The surface this nanobody covers on its target, a UPF0029 domain-containing protein from Methylotenera sp., consists mostly of beta strands, flanked by a helix. It offers exposed backbone, hydrophobic patches and several acidic side chains. Every structure and binding outcome described here is computed, and none has been measured.

Target sequence: MALDAAKIGDFVEMQTVQLTIDYKQMDYLTRVLAKCNGTIVDKAFKERIDLLVTLPANEVESFLSRFAL

Starting nanobody: QVQLQESGGGLVQAGGSLRLSCAASGRTFSDYNMGWFRQAPGKEREFVATILRLNGGTYYTDSVKGRFTISRDNAKNTVYLQMNSLKPDDTAVYYCAASTIWVVRRNLERLVDYWGQGTQVTVSS

Structure prediction before any mutation:
Amino acid sequence: MALDAAKIGDFVEMQTVQLTIDYKQMDYLTRVLAKCNGTIVDKAFKERIDLLVTLPANEVESFLSRFAL
Amino acid sequence: QVQLQESGGGLVQAGGSLRLSCAASGRTFSDYNMGWFRQAPGKEREFVATILRLNGGTYYTDSVKGRFTISRDNAKNTVYLQMNSLKPDDTAVYYCAASTIWVVRRNLERLVDYWGQGTQVTVSS
Repeated sequence: MALDAAKIGDFVEMQTVQLTIDYKQMDYLTRVLAKCNGTIVDKAFKERIDLLVTLPANEVESFLSRFAL
Repeated sequence: QVQLQESGGGLVQAGGSLRLSCAASGRTFSDYNMGWFRQAPGKEREFVATILRLNGGTYYTDSVKGRFTISRDNAKNTVYLQMNSLKPDDTAVYYCAASTIWVVRRNLERLVDYWGQGTQVTVSS
């Protein structure tokens, strides 16, 4: 939705973030990422899940704060 | 925890090459995304290159693409920055950085878990 992702009148700058989560966090991450208008662009499943996500630059701090960052 | 020590800086003629090394002391080196930043006199520290934990993906700031190559050797707990075709504009203190979370091609100093002390690179014309 327009209020979730873009600043009116500007191009939306996207940022890419690499993070690692536990398997039990995957559902939570998916919900948070959706609220930040982001997507998962790559993942690797090992002992933990390595993720590469992309989201609007202005949502990065909100996204990180939900993972206590 | 993790200590980072850069080496390989120095004075070099324009067009020359240098290879920076960043040795990490500590366990779980492979758990970190590694990168290089640089700071020229009178300027803010800027992102140069990163090598991500996920599949070893590499990303570079536009001004160094095609000239610089980042790599890592997990057995030696070392990350490298091969710098070719150096220009006077590359003159800076180069810092090694480690983080469990990395926003690529962007300087978010608060996300960096560990910084090295820096190594000076000077490129003369």

Numbering runs sequentially along each chain rather than following an antibody scheme. In CDR3, the binder's W102 and V104 form backbone hydrogen bonds with target Q18 and T16, while its R110 forms a salt bridge with target E61. In CDR2, its R53 pairs with target D50, and its L54 lies across target residues 42–44 and 50–52. Replacements are always in the binder, and each mutant is compared with the baseline, the best design so far.

The first mutant, R53F with Y59T and L111I, is expected to reduce affinity. No reliable bound arrangement emerges. Phenylalanine cannot keep the salt bridge to target D50, a plausible cost, since the other two positions had little or no target contact.

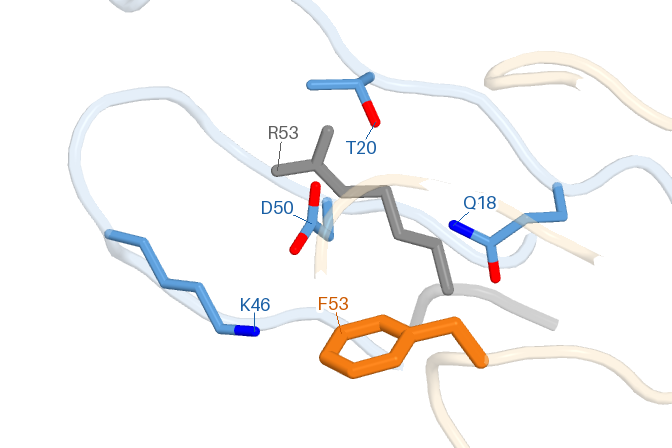
R53F near target Q18, T20 and D50, with the old side chain gray, the new one orange and target residues blue. Each close-up shows one of several predicted models, with close polar atoms joined by dashes; the description keeps to bonds found in a majority of the models.

Combining R53K, V103I and R106G is expected to enhance affinity, and this mutant becomes the baseline. Lysine keeps the bridge to target D50, adds a hydrogen bond to T20 and rests against Q18. Isoleucine still meets target Q15 and V60, while glycine gives up the arginine's contact with Q15. The richer contacts of lysine may explain the gain, though no replacement is tested alone.

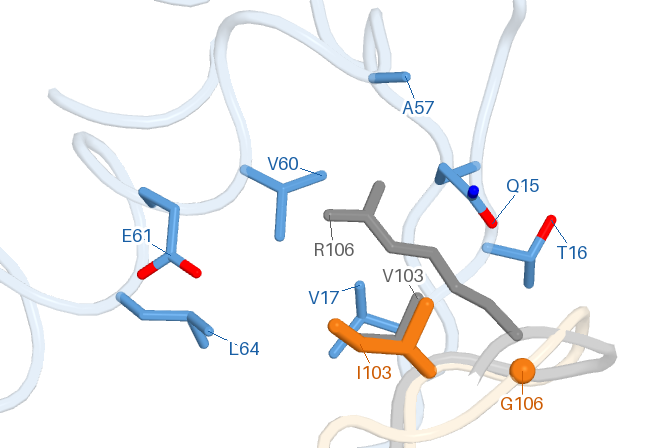
V103I and R106G beside target Q15, V17 and V60.

With L52Y and I103A, predicted affinity falls. Tyrosine adds a hydrogen bond to the backbone of target T16, but alanine only grazes V60, which isoleucine had covered along with Q15. The lost packing may outweigh the new bond.

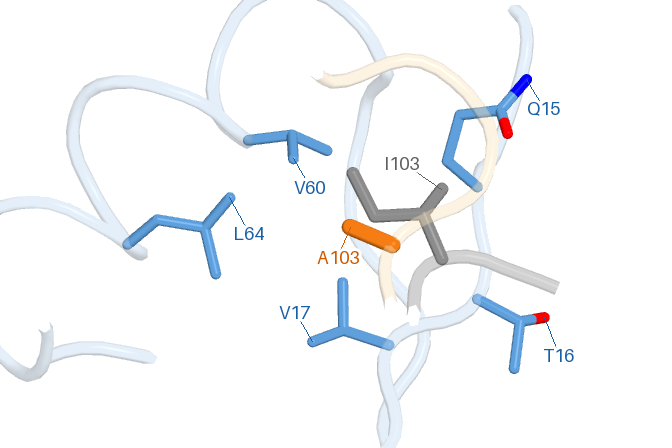
I103A facing target Q15, V17 and V60.

N33K with T100S is also expected to reduce affinity. The new lysine reaches target L19 and hydrogen-bonds to T20, while the binder's K53 loses its own bond to T20, suggesting that the two compete. Serine, like threonine, stays marginal.

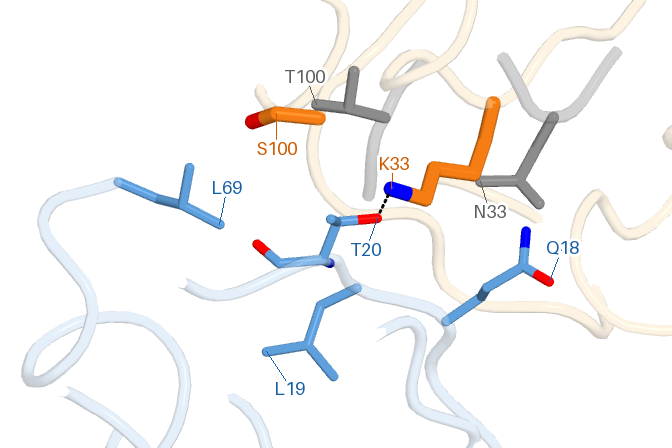
N33K and T100S near target Q18, L19 and T20.

Expected affinity is essentially unchanged by L52I and T100I, so the baseline stays. Isoleucine 52 keeps the contact with target Q18 and adds the target's own L52, but the binder's K53 no longer rests on Q18. Position 100 remains peripheral.

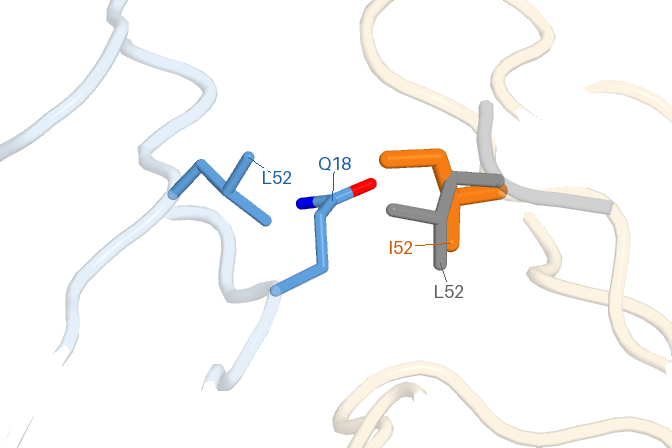
L52I beside the target's Q18 and L52.

Together, L54K, T100S and R105K are expected to reduce affinity sharply. The complex cannot be modelled with confidence. Leucine 54 had filled a broad patch including target A44 and L52, and a charged side chain may be costly to bury there, even with aspartates nearby.

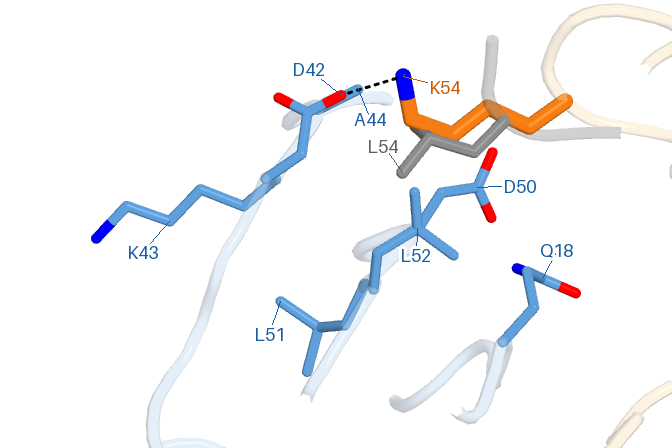
L54K among target D42, K43, A44, D50 and L52.

For K53W with I101V, the prediction is reduced affinity. Tryptophan lies against target K46 and D50 but supplies neither the salt bridge nor the bond to T20. Valine's closer contact with target L19 and L69 apparently does not compensate.

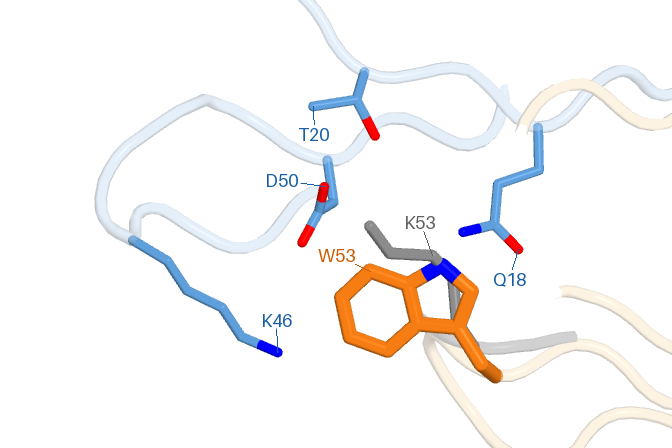
K53W near target T20, K46 and D50.

The mutant carrying K53R, L54R and R105Y is expected to lower affinity greatly. Its position on the target is uncertain. Arginine 53 worked in the starting complex, so suspicion falls on the other replacements, particularly another charge in place of the well-packed leucine.

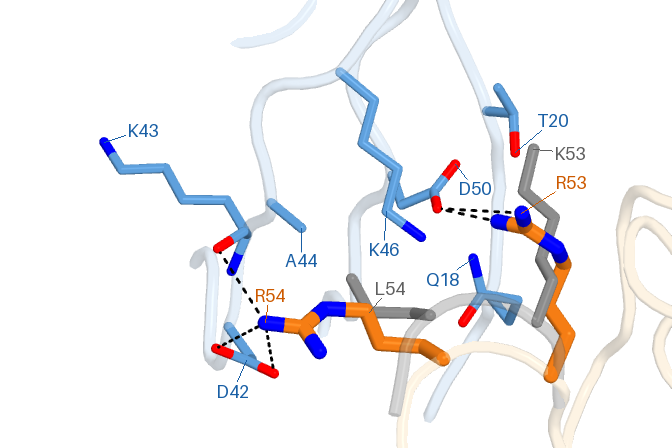
L54R and K53R near target D42, A44 and D50.

L54I paired with G56D is expected to enhance affinity, and both are carried forward. Isoleucine covers much the same patch as leucine, exchanging a backbone bond to target Q18 for packing against it. The binder's N33 and N55 gain hydrogen bonds to target Q18 and D42. Aspartate 56 makes no lasting contact, so any contribution from it is probably indirect.

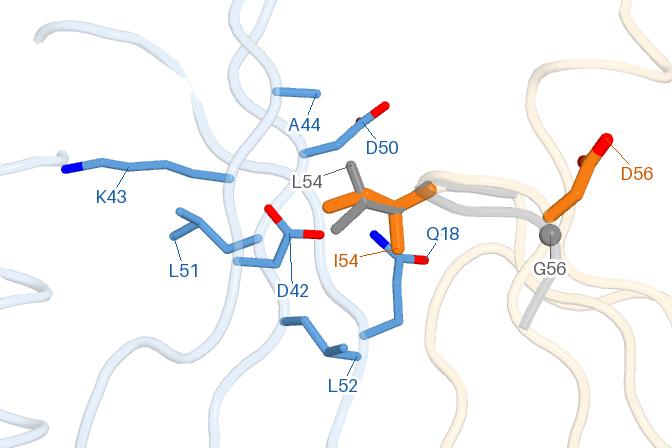
L54I and G56D by target Q18, D42, A44 and D50.

A large drop in expected affinity follows N33W, I54V and L111F. Valine loses touch with target Q18, A44 and L51. Tryptophan touches more of the target than asparagine did but gives up the hydrogen bond to Q18, and phenylalanine simply retains the contact with target L64. An underfilled patch and a lost bond could both contribute.

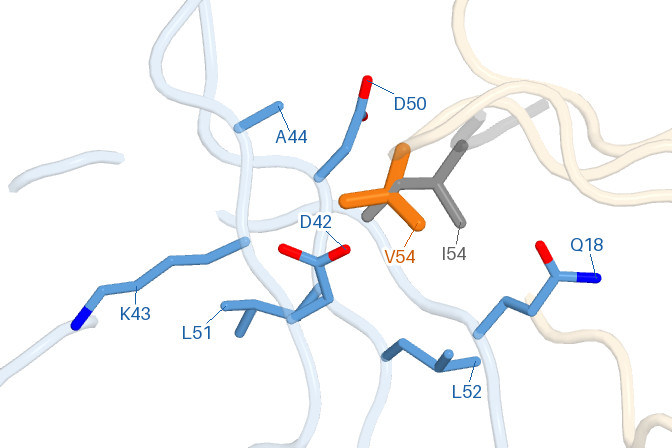
I54V against target D42, K43 and D50.

When I54V comes with T100D and I101V, affinity is expected to decline. The contacts at binder positions 100 and 101 hardly change, whereas valine 54 loses target K43, A44 and L51. Being one carbon shorter than isoleucine seems to matter here.

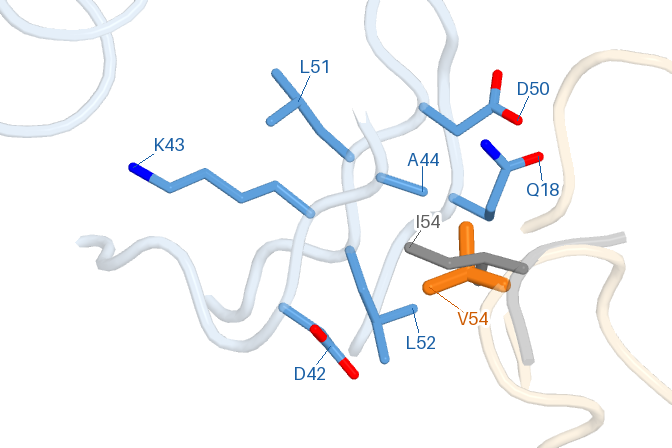
I54V with target Q18, D42, A44 and L51.

I101Y plus W102I is expected to reduce affinity severely. No dependable binding mode is found. Tryptophan 102 had bonded to target Q18 through its backbone, which isoleucine could also do in principle, so the old contacts do not explain the result.

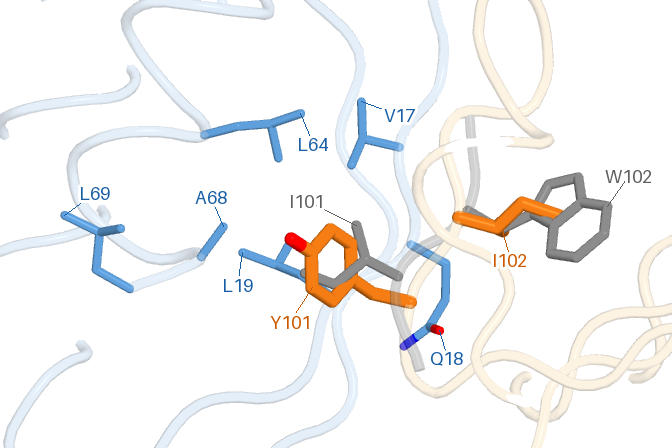
I101Y and W102I near target V17, Q18, L64 and L69.

Predicted affinity falls steeply with K53D, I54S and L111I. The binder again lacks a well-defined placement. Aspartate would put a negative charge beside target D50, and serine would remove most of the nonpolar surface at position 54. Either could be damaging.

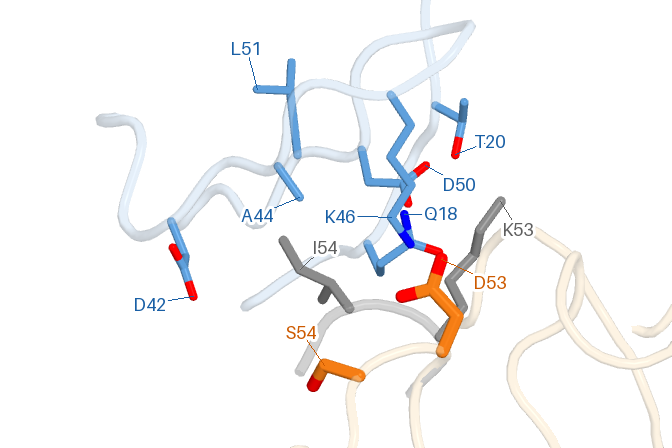
I54S and K53D, superimposed on the baseline complex, near target T20, A44 and D50.

Introducing D31S, I54F and W102Y is expected to cut affinity substantially. Phenylalanine keeps most of the isoleucine's contacts but loses target L51, and the binder's N55 no longer bonds to target D42. Tyrosine preserves the backbone bond to target Q18, and position 31 stays out of contact. These modest changes do not fully explain so large a loss.

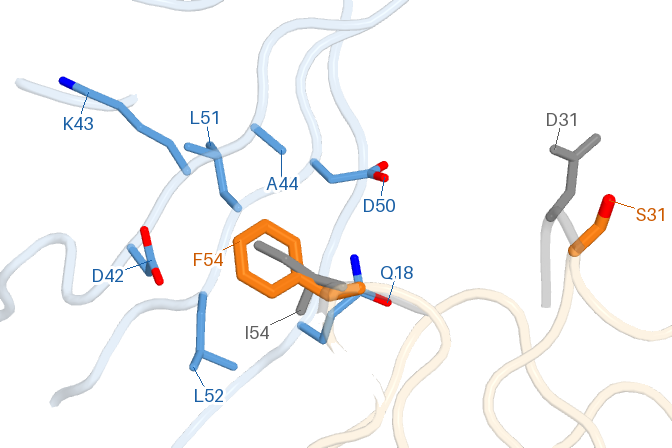
I54F and D31S with target D42, A44, D50 and L51.

G57R with I101V is expected to enhance affinity, giving a new baseline. Where glycine made no steady contact, arginine forms a salt bridge with target D42 and lies against the target's L52. Valine loses the contact with target L69 and also appeared in two mutants predicted to bind less well, so arginine is the likelier source of the gain.

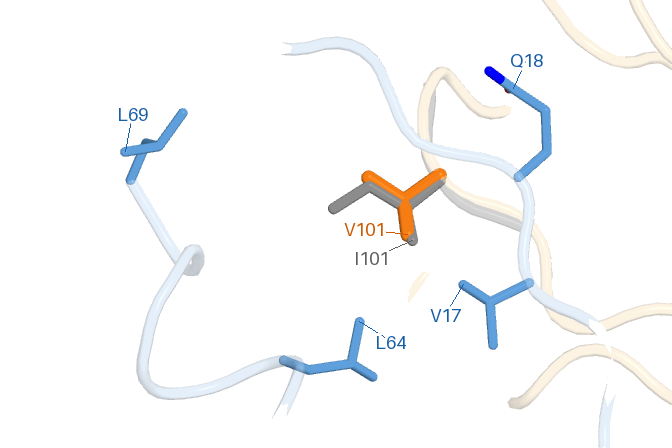
I101V near target V17, Q18, L64 and L69.

N55F and R110Y leave predicted affinity about level and are not kept. Phenylalanine trades a hydrogen bond to target D42 for packing across D42, K43 and A44, while tyrosine forfeits the salt bridge to target E61. Gains and losses may cancel, or neither polar contact may matter much.

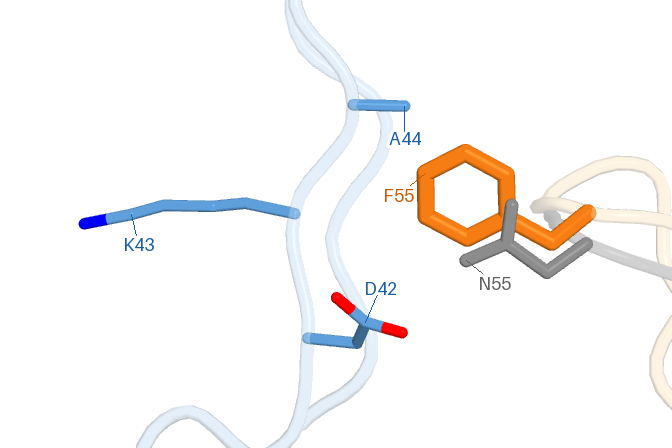
N55F over target D42, K43 and A44.

Little change in affinity is expected from N55R, R57G and T100R, and the baseline stands. The salt bridge to target D42 passes from binder position 57 to 55, whose arginine also bonds to the backbone of target K43. Position 100 stays marginal. It appears that D42 can be engaged from either site.

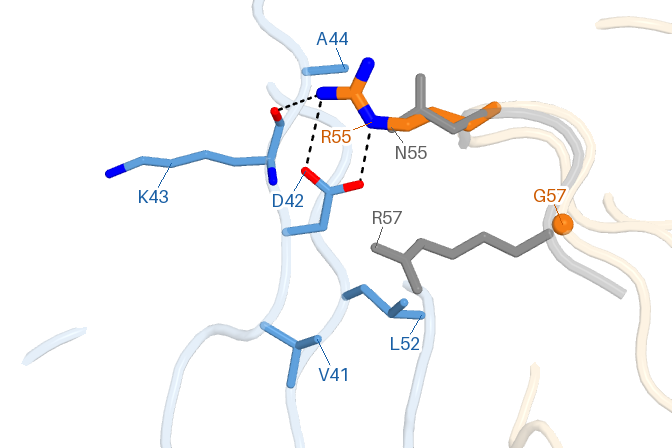
N55R and R57G around target D42, K43 and L52.

N33Y combined with I54V is expected to reduce affinity markedly. Tyrosine bonds to target T20 and the L19 backbone, but the bonds from binder position 33 to target Q18 and from binder K53 to target T20 are lost. Valine no longer reaches the target's L51 and L52. As before, the new bonds may come at the expense of existing ones.

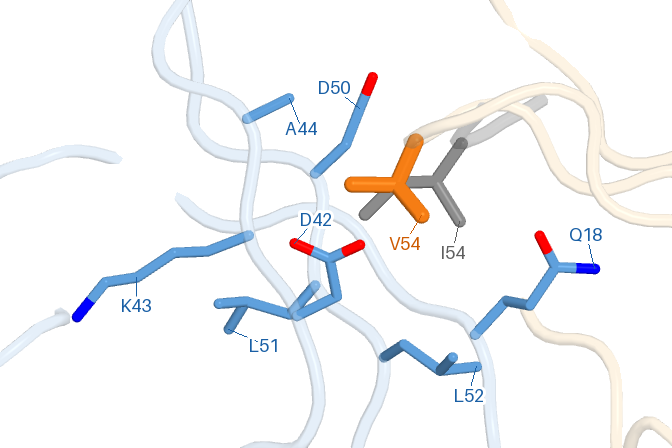
I54V beside target D50, L51 and L52.

The best design overall carries R53K, L54I, G56D, G57R, I101V, V103I and R106G. It is predicted to bind far better than the starting nanobody, with a confidently modelled interface.

Final nanobody: QVQLQESGGGLVQAGGSLRLSCAASGRTFSDYNMGWFRQAPGKEREFVATILKINDRTYYTDSVKGRFTISRDNAKNTVYLQMNSLKPDDTAVYYCAASTVWIVRGNLERLVDYWGQGTQVTVSS

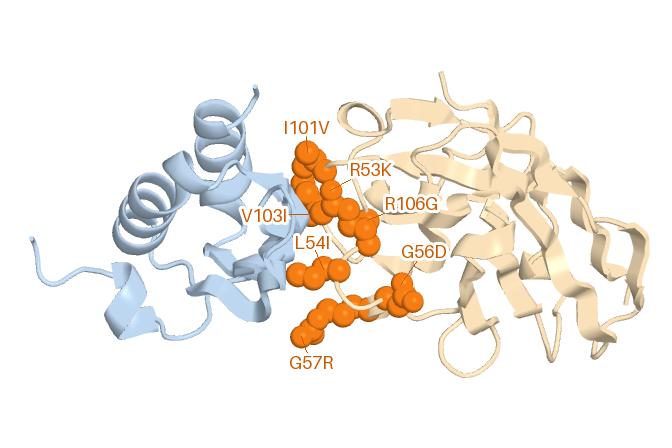
The final complex, with the target pale blue, the binder pale orange and side chains that differ from the start as orange spheres.

Against this target, the predictions favor a CDR3 that pairs with the exposed strand, through the backbones of binder W102 and V104 to target Q18 and T16, with a branched hydrophobic residue at 103 covering target V17 and V60. In CDR2, they favor a positive side chain at 53, preferably lysine, for target D50 and T20, and isoleucine or leucine at 54 for the patch between target residues 42–44 and 50–52. An arginine at 57 or 55 suits target D42. Asparagine at 33 bonds to target Q18 without crowding the binder's K53, while position 100 and the bridge from 110 to target E61 appear more negotiable.

Because replacements always came in groups, the cautions are inferences. The predictions argue against aromatic or acidic residues at binder position 53, smaller, charged or aromatic ones at 54, larger ones at 33, alanine at 103, and replacing the tryptophan at 102.